# Editing a minibinder against PTS sugar transporter subunit IIB

The starting design was an 82-residue minibinder that laid its β-strands against the strands and loops of an Actinomycetes protein, PTS sugar transporter subunit IIB. Every structure and binding outcome here was predicted by computation, and none was measured in an assay.

Target sequence: MAATTGRENPVARWSSREPPGVALSKAEQILAALGGDANVVDLEPCITRLRVEVSDAQLVDEQALKASGAFGVVRSGRIVQVIVGPEADNLAAELDSLR

Starting binder sequence: SNKYYKVIAFIFLYKDGSERREKKDEILTLEQIIELGVRILRENPDIVLLTIELQGGGKEIFIDVFRENGEVIVLPFEKVNQ

This is the structural model for those sequences.
């Protein structure tokens, strides 16, 4: 019924550049939860965790980190330890490739 | 379980950000290792994370022990080495 004035309306919910069924990778989700590349000063893997130095600890979203698959988050000032398991080396490499 | 693992090290992360690795050379069951890790976290509030490095059955196993919302959480991870 809105074909004349609203023919763009069904398409307006689409102009997203992300096609249906494409999800962010674990690395992409973690980087966003850390406050994005601009917030990450240094990142290195250590055994089962990512040790991340951030510019602004208030930008780090712990709930989002857990939703991204982190098993735990430990903070000390601007240092954030993200428990990710033994694939930490591989995940750090993926994170580096996104930066 | 009657499966035994060689305990290689305890790696402590303290709330001030410092770390300490304590080399071990003990053979224990997984149940004994977990019980020990939980007790360490309960008795030592300055430790925010304990990682226990184990070997057994051709695998490396890492157990992370930490507190979340007042509870002690235990996460075993397996890594296969050659």
């Amino acid at each position: 019924m809105a074909a004349t004035t609203g023919r763009e309306n069904p398409v307006a919910r689409w102009s997203s550049r992300e096609p249906p069924g494409v999800a962010l990778s674990k690395a992409e989700q973690i980087l966003a939860a850390l406050g994005g590349d601009a917030n990450v000063v240094d990142l290195e893997p250590c055994i089962t965790r990512l040790r991340v130095e951030v510019s602004d600890a208030q930008l780090v979203d712990e709930q989002a980190l857990k939703a991204s698959g982190a098993f735990g988050v430990v903070r000390s000032g601007r240092i954030v330890q993200v428990i990710v398991g033994p694939e930490a080396d591989n995940l750090a490499a993926e994170l580096d490739s996104l930066r | 379980s009657n499966k035994y693992y060689k305990v290689i090290a305890f790696i402590f992360l303290y709330k001030d950000g410092s770390e300490r690795r304590e080399k071990k050379d003990e053979i224990l069951t997984l149940e004994q290792i977990i019980e020990l890790g939980v007790r360490i976290l309960r008795e030592n509030p300055d430790i925010v994370l304990l990682t226990i490095e184990l070997q057994g059955g051709g695998k490396e196993i890492f157990i992370d022990v930490f507190r979340e919302n007042g509870e002690v959480i235990v996460l075993p991870f397996e890594k296969v080495n050659q």

Binder F77, on strand 6, lay among target T48, F71, I83, G85 and P86, while binder L75 met target F71. On strand 5, binder F62 covered target I47 and T48, and binder D64 hydrogen-bonded to that threonine. Salt bridges joined binder E19 to target R49 and binder E68 to target K66.

Each round edited the incumbent, the best binder so far. Residues belong to the binder unless marked as the target's.

## Round 1: D16L+E19W

D16L+E19W was a far poorer predicted binder and could not be reliably placed on the target. Loop residue D16 had grazed target S76, and E19, on strand 2, had paired with target R49. Tryptophan cannot form that salt bridge, a plausible cost, although the edits were not separated.

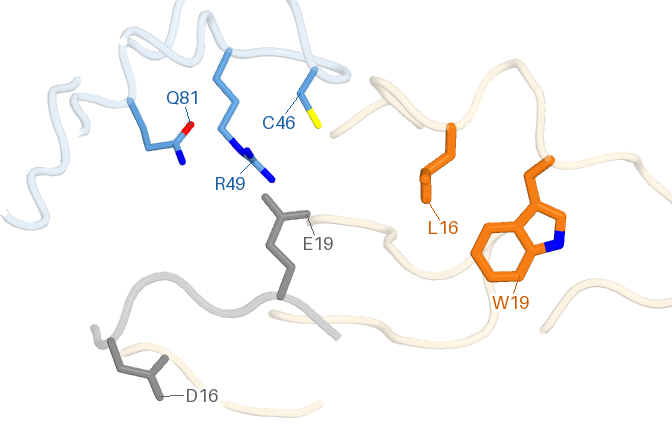
D16L+E19W laid onto the earlier pose near target C46, R49 and Q81, with old side chains gray, new ones orange and target residues blue. Here and below, any dashes link polar atoms that lie close in one sampled model; the text counts only contacts that most of the models share.

## Round 2: F62V+F66Y

F62V+F66Y gave a better predicted binder, which became the incumbent. On strand 5, the smaller V62 kept contact with target I47 and T48. Y66 still met target I83, exchanged target G72 for V74, and hydrogen-bonded to the backbone of target F71. L75 also reached target I83. The added hydroxyl may have helped, but so may the reduced bulk at 62.

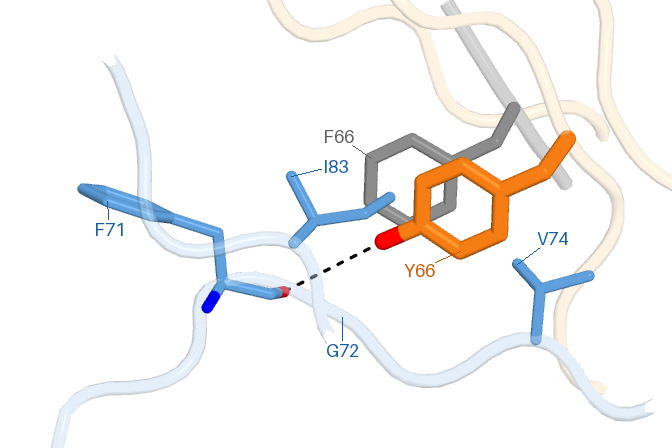
F66Y beside target F71, G72, V74 and I83.

## Round 3: E71K+L75F

With E71K+L75F, the design was a much poorer predicted binder, lacking any dependable pose. On strand 6, E71 had made no lasting contact, whereas L75 had rested against target F71 and I83. A rigid ring may fit badly there, though the charge reversal could also have mattered.

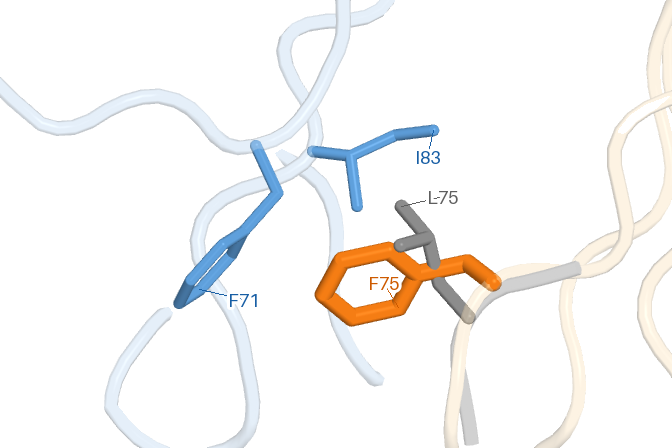
L75F beside target F71 and I83.

## Round 4: Q55R

Q55R was about as good a predicted binder as the incumbent and was not kept. Neither glutamine nor arginine at this strand 4 position steadily engaged the target, which probably explains why the added charge mattered little.

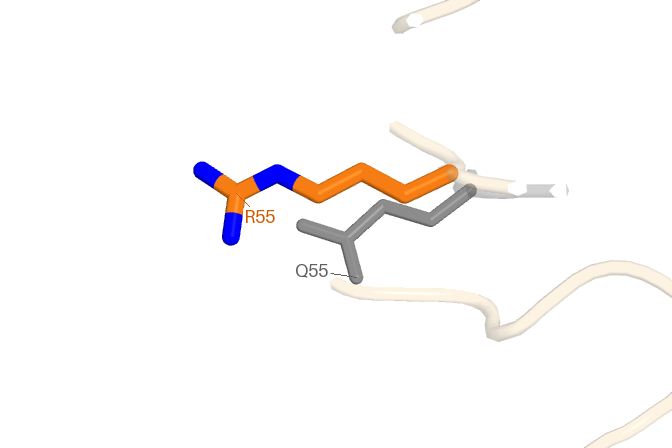
Q55R, with no target residue near enough to draw.

## Round 5: K15G+F77N

A far poorer predicted binder came from K15G+F77N, and its placement was uncertain. Loop residue K15 had only brushed target S76 and G77, while F77 had filled the largely nonpolar patch around target F71, I83 and P86. Replacing that ring with a small polar amide was the likelier cause.

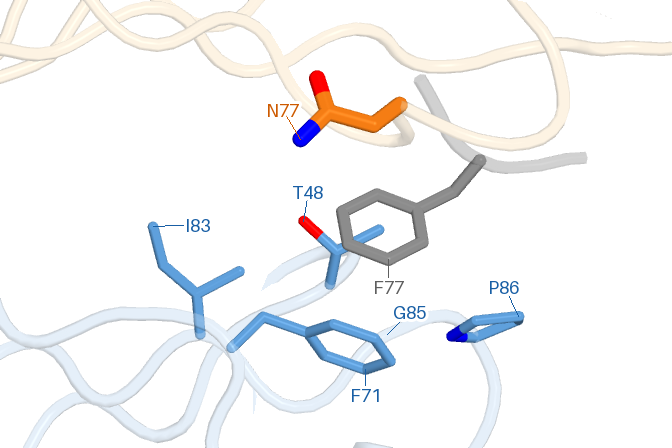
F77N laid onto the earlier pose among target T48, F71, I83, G85 and P86.

## Round 6: E19I+E78N

E19I+E78N made a poorer predicted binder. In the incumbent, E19 formed salt bridges with target R49 and R51; isoleucine held neither. Position 78 skimmed target P86 before and after. E68 also ended up near the like-charged target E62, so lost attraction and new repulsion may both have contributed.

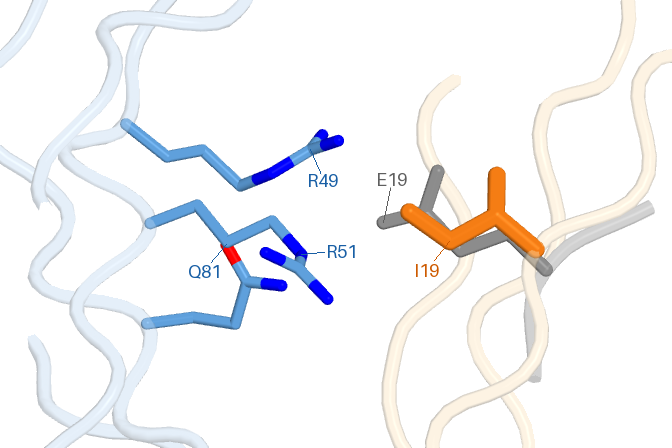
E19I beside target R49, R51 and Q81.

## Round 7: F77I

F77I alone produced a far poorer predicted binder. The ring had spanned target T48, F71, I83, G85 and P86, and with isoleucine no trustworthy pose emerged. Hydrophobicity was evidently insufficient: this patch appears to need the reach and flat face of phenylalanine.

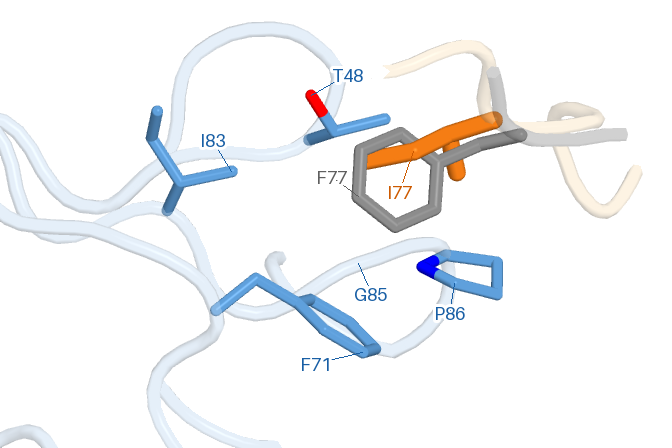
F77I among target T48, F71, I83, G85 and P86.

## Round 8: L75A

L75A left a much poorer predicted binder with no well-defined position on the target. Alanine probably could not reach target F71 and I83 as leucine had. Together with round 3, this suggests a site that is particular about size.

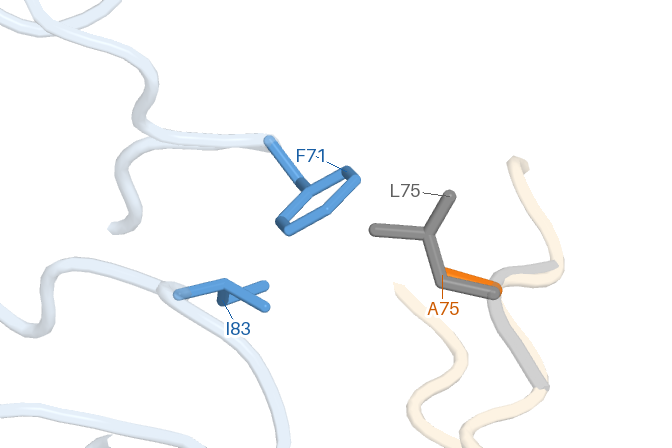
L75A laid onto the earlier pose beside target F71 and I83.

## Round 9: V48N

V48N yielded a comparable predicted binder, and the incumbent stayed. On strand 4, valine had leaned on target V74; asparagine instead hydrogen-bonded to target S76 and the backbone of target R75. L49 gained target Q81, and E53 replaced T51 against target I47. These gains and losses apparently balanced.

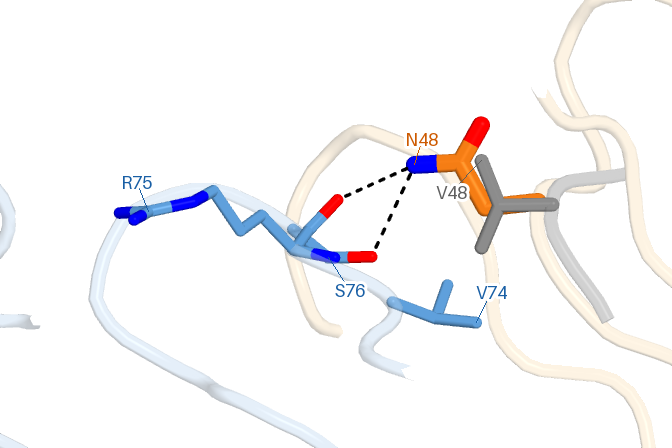
V48N beside target V74, R75 and S76.

## Round 10: K79F

K79F was a far better predicted binder and took over as incumbent. This strand 6 lysine, initially against target P86, no longer had a steady partner. Phenylalanine settled against target I47, T48 and P86, plausibly burying nonpolar loop surface. The gain came despite E19 losing its bridge to target R51 and T51 leaving target I47.

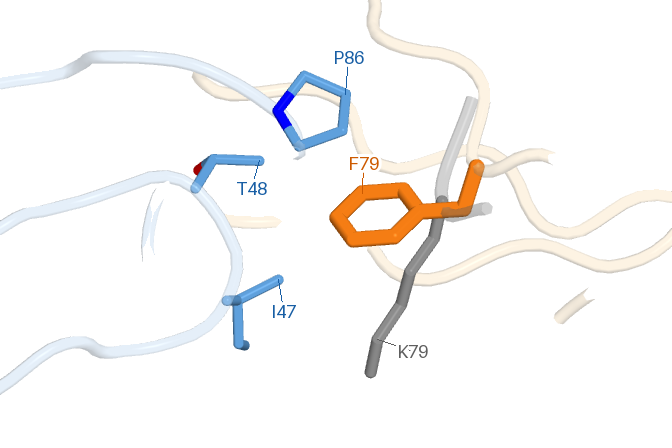
K79F beside target I47, T48 and P86.

## Round 11: G17Y+V62F

G17Y+V62F resulted in a far poorer predicted binder whose pose was unresolved. The backbone of G17, on strand 2, had hydrogen-bonded to target S76, and V62 had touched target I47 and T48. The restored ring might crowd F79 on that loop, or tyrosine might disturb the backbone at 17; neither edit was isolated.

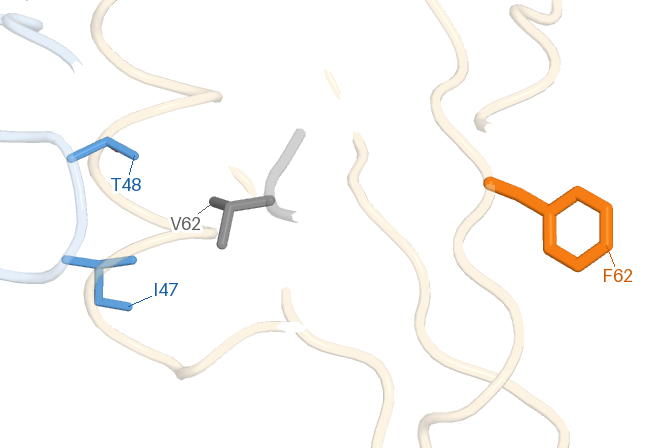
V62F laid onto the earlier pose beside target I47 and T48.

## Round 12: D64E+E78D

The D64E+E78D variant was a poorer predicted binder. E64 kept the hydrogen bond to target T48 and contact with target I83, and added a salt bridge to target R49. Position 78 still grazed target P86, and L49 gained target V74. These contacts do not explain the decline.

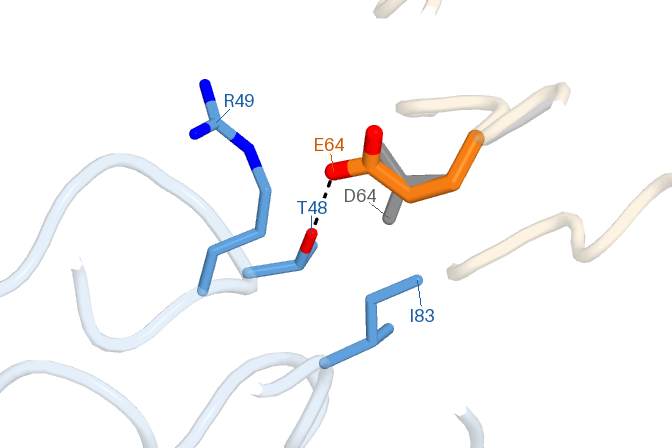
D64E beside target T48, R49 and I83.

## Round 13: D64R+F79V

D64R+F79V proved a far poorer predicted binder, without a credible placement. D64 had hydrogen-bonded to target T48, and arginine would bring bulk and positive charge near target R49. Valine would cover less of target I47, T48 and P86 than F79 had. Either could account for the loss.

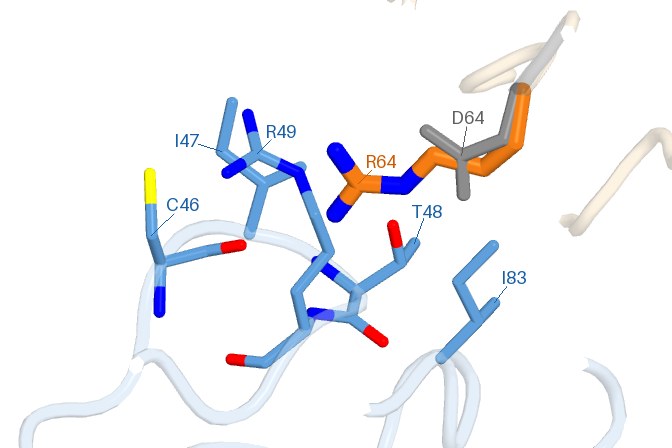
D64R laid onto the earlier pose near target C46, I47, T48, R49 and I83.

## Round 14: K15S+F77L

After K15S+F77L, the design was a much poorer predicted binder and had no reliable pose. K15 had been marginal, near target S76 and G77, so suspicion falls on the loss of the ring over target F71, I83 and P86, consistent with round 7.

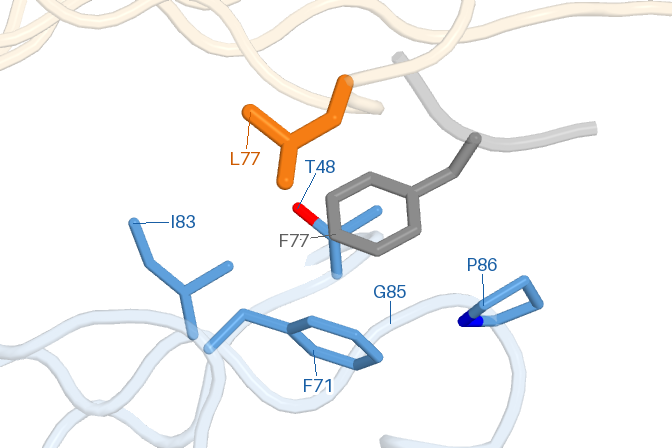
F77L laid onto the earlier pose among target T48, F71, I83, G85 and P86.

## Round 15: L13S+S18T

L13S+S18T made a better predicted binder, and both edits were carried forward. On strand 1, serine replaced leucine's packing against target Q81 with a hydrogen bond, which suits an amide. On strand 2, T18 brushed target R51, where serine had lacked a steady contact. Hydrogen bonds also appeared from the G17 backbone to target R51 and from T51 to target R49, and E53 met target I47. The benefit may have been spread across this network.

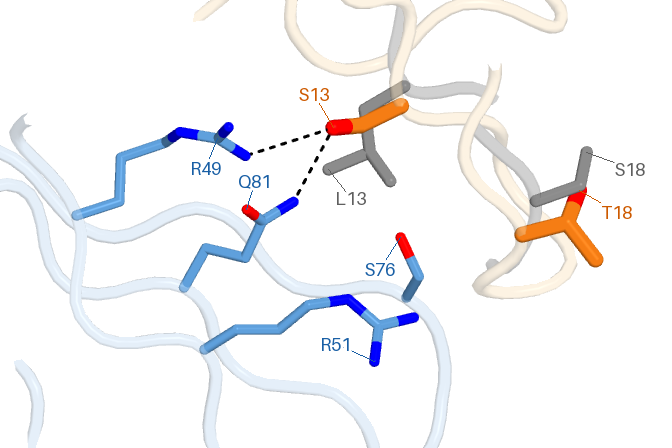
L13S+S18T near target R49, R51, S76 and Q81.

## Round 16: E53F+E68Y

A poorer predicted binder followed from E53F+E68Y. On strand 4, F53 lost the glutamate's contact with target I47. On strand 5, Y68 only skimmed target E62 and K66, giving up the salt bridge to that lysine. Neither ring seemed to find compensating surface.

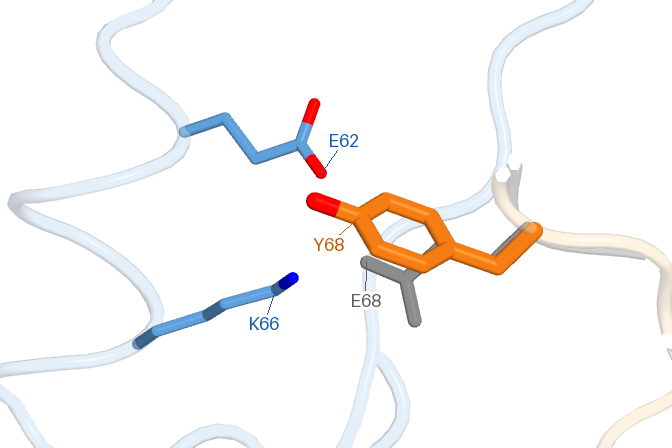
E68Y beside target E62 and K66.

## Round 17: I11W+G17Q

I11W+G17Q was neither a clearly better nor a poorer predicted binder, so the incumbent remained. On strand 1, I11 had grazed target I47 and R49; tryptophan lay against target C46. Q17 kept the backbone bond to target R51, bonded to the backbone of target S76, and reached target I79. K15 replaced Y14 in a backbone bond to target S76. The contacts alone do not explain why nothing was gained.

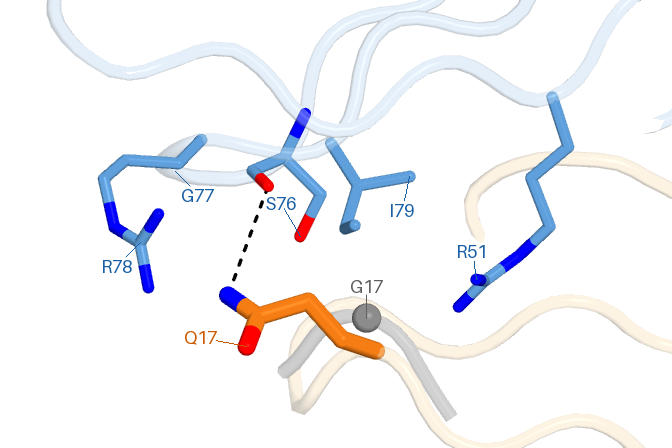
G17Q near target R51, S76, G77, R78 and I79.

## The final design

The best design came from round 15 and carried L13S+S18T+F62V+F66Y+K79F. It was a far better predicted binder than the start, with a confidently modelled interface.

Final binder sequence: SNKYYKVIAFIFSYKDGTERREKKDEILTLEQIIELGVRILRENPDIVLLTIELQGGGKEIVIDVYRENGEVIVLPFEFVNQ

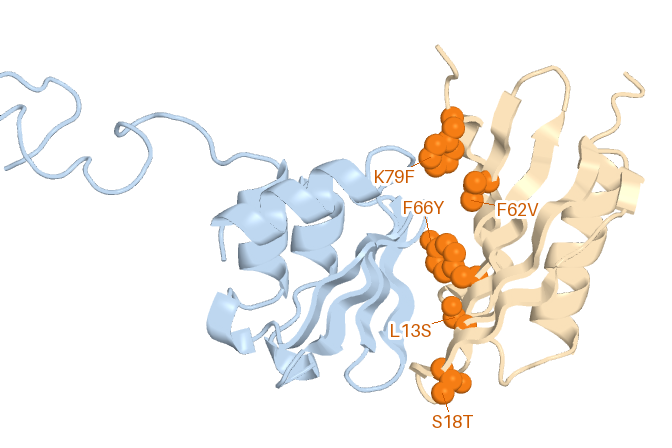
The final complex, with the target pale blue, the binder pale orange and side chains changed from the start as orange spheres.

## What this target wants

The predictions favor a well-fitted nonpolar face on strand 6: leucine at 75 against target F71 and I83, phenylalanine at 77 stretching from those residues to target P86, and phenylalanine at 79 over target I47, T48 and P86. On strand 5, V62 and Y66 were favored as a pair, although the tyrosine's hydrogen bond was absent from the final model.

Around this core they favor polar partners: glutamates at 19 and 68 for target R49 and K66, aspartate at 64 for target T48, and serine at 13, introduced together with T18, for target Q81. Positions 48 and 55 tolerated the changes tried.

The predictions argue against replacing F77 or shrinking L75. Less directly, paired edits warn against enlarging L75, making the salt-bridging glutamates nonpolar or aromatic, and lengthening D64. Extra contacts did not by themselves improve predicted binding; the clearest gain came from giving nonpolar target surface a matching aromatic partner.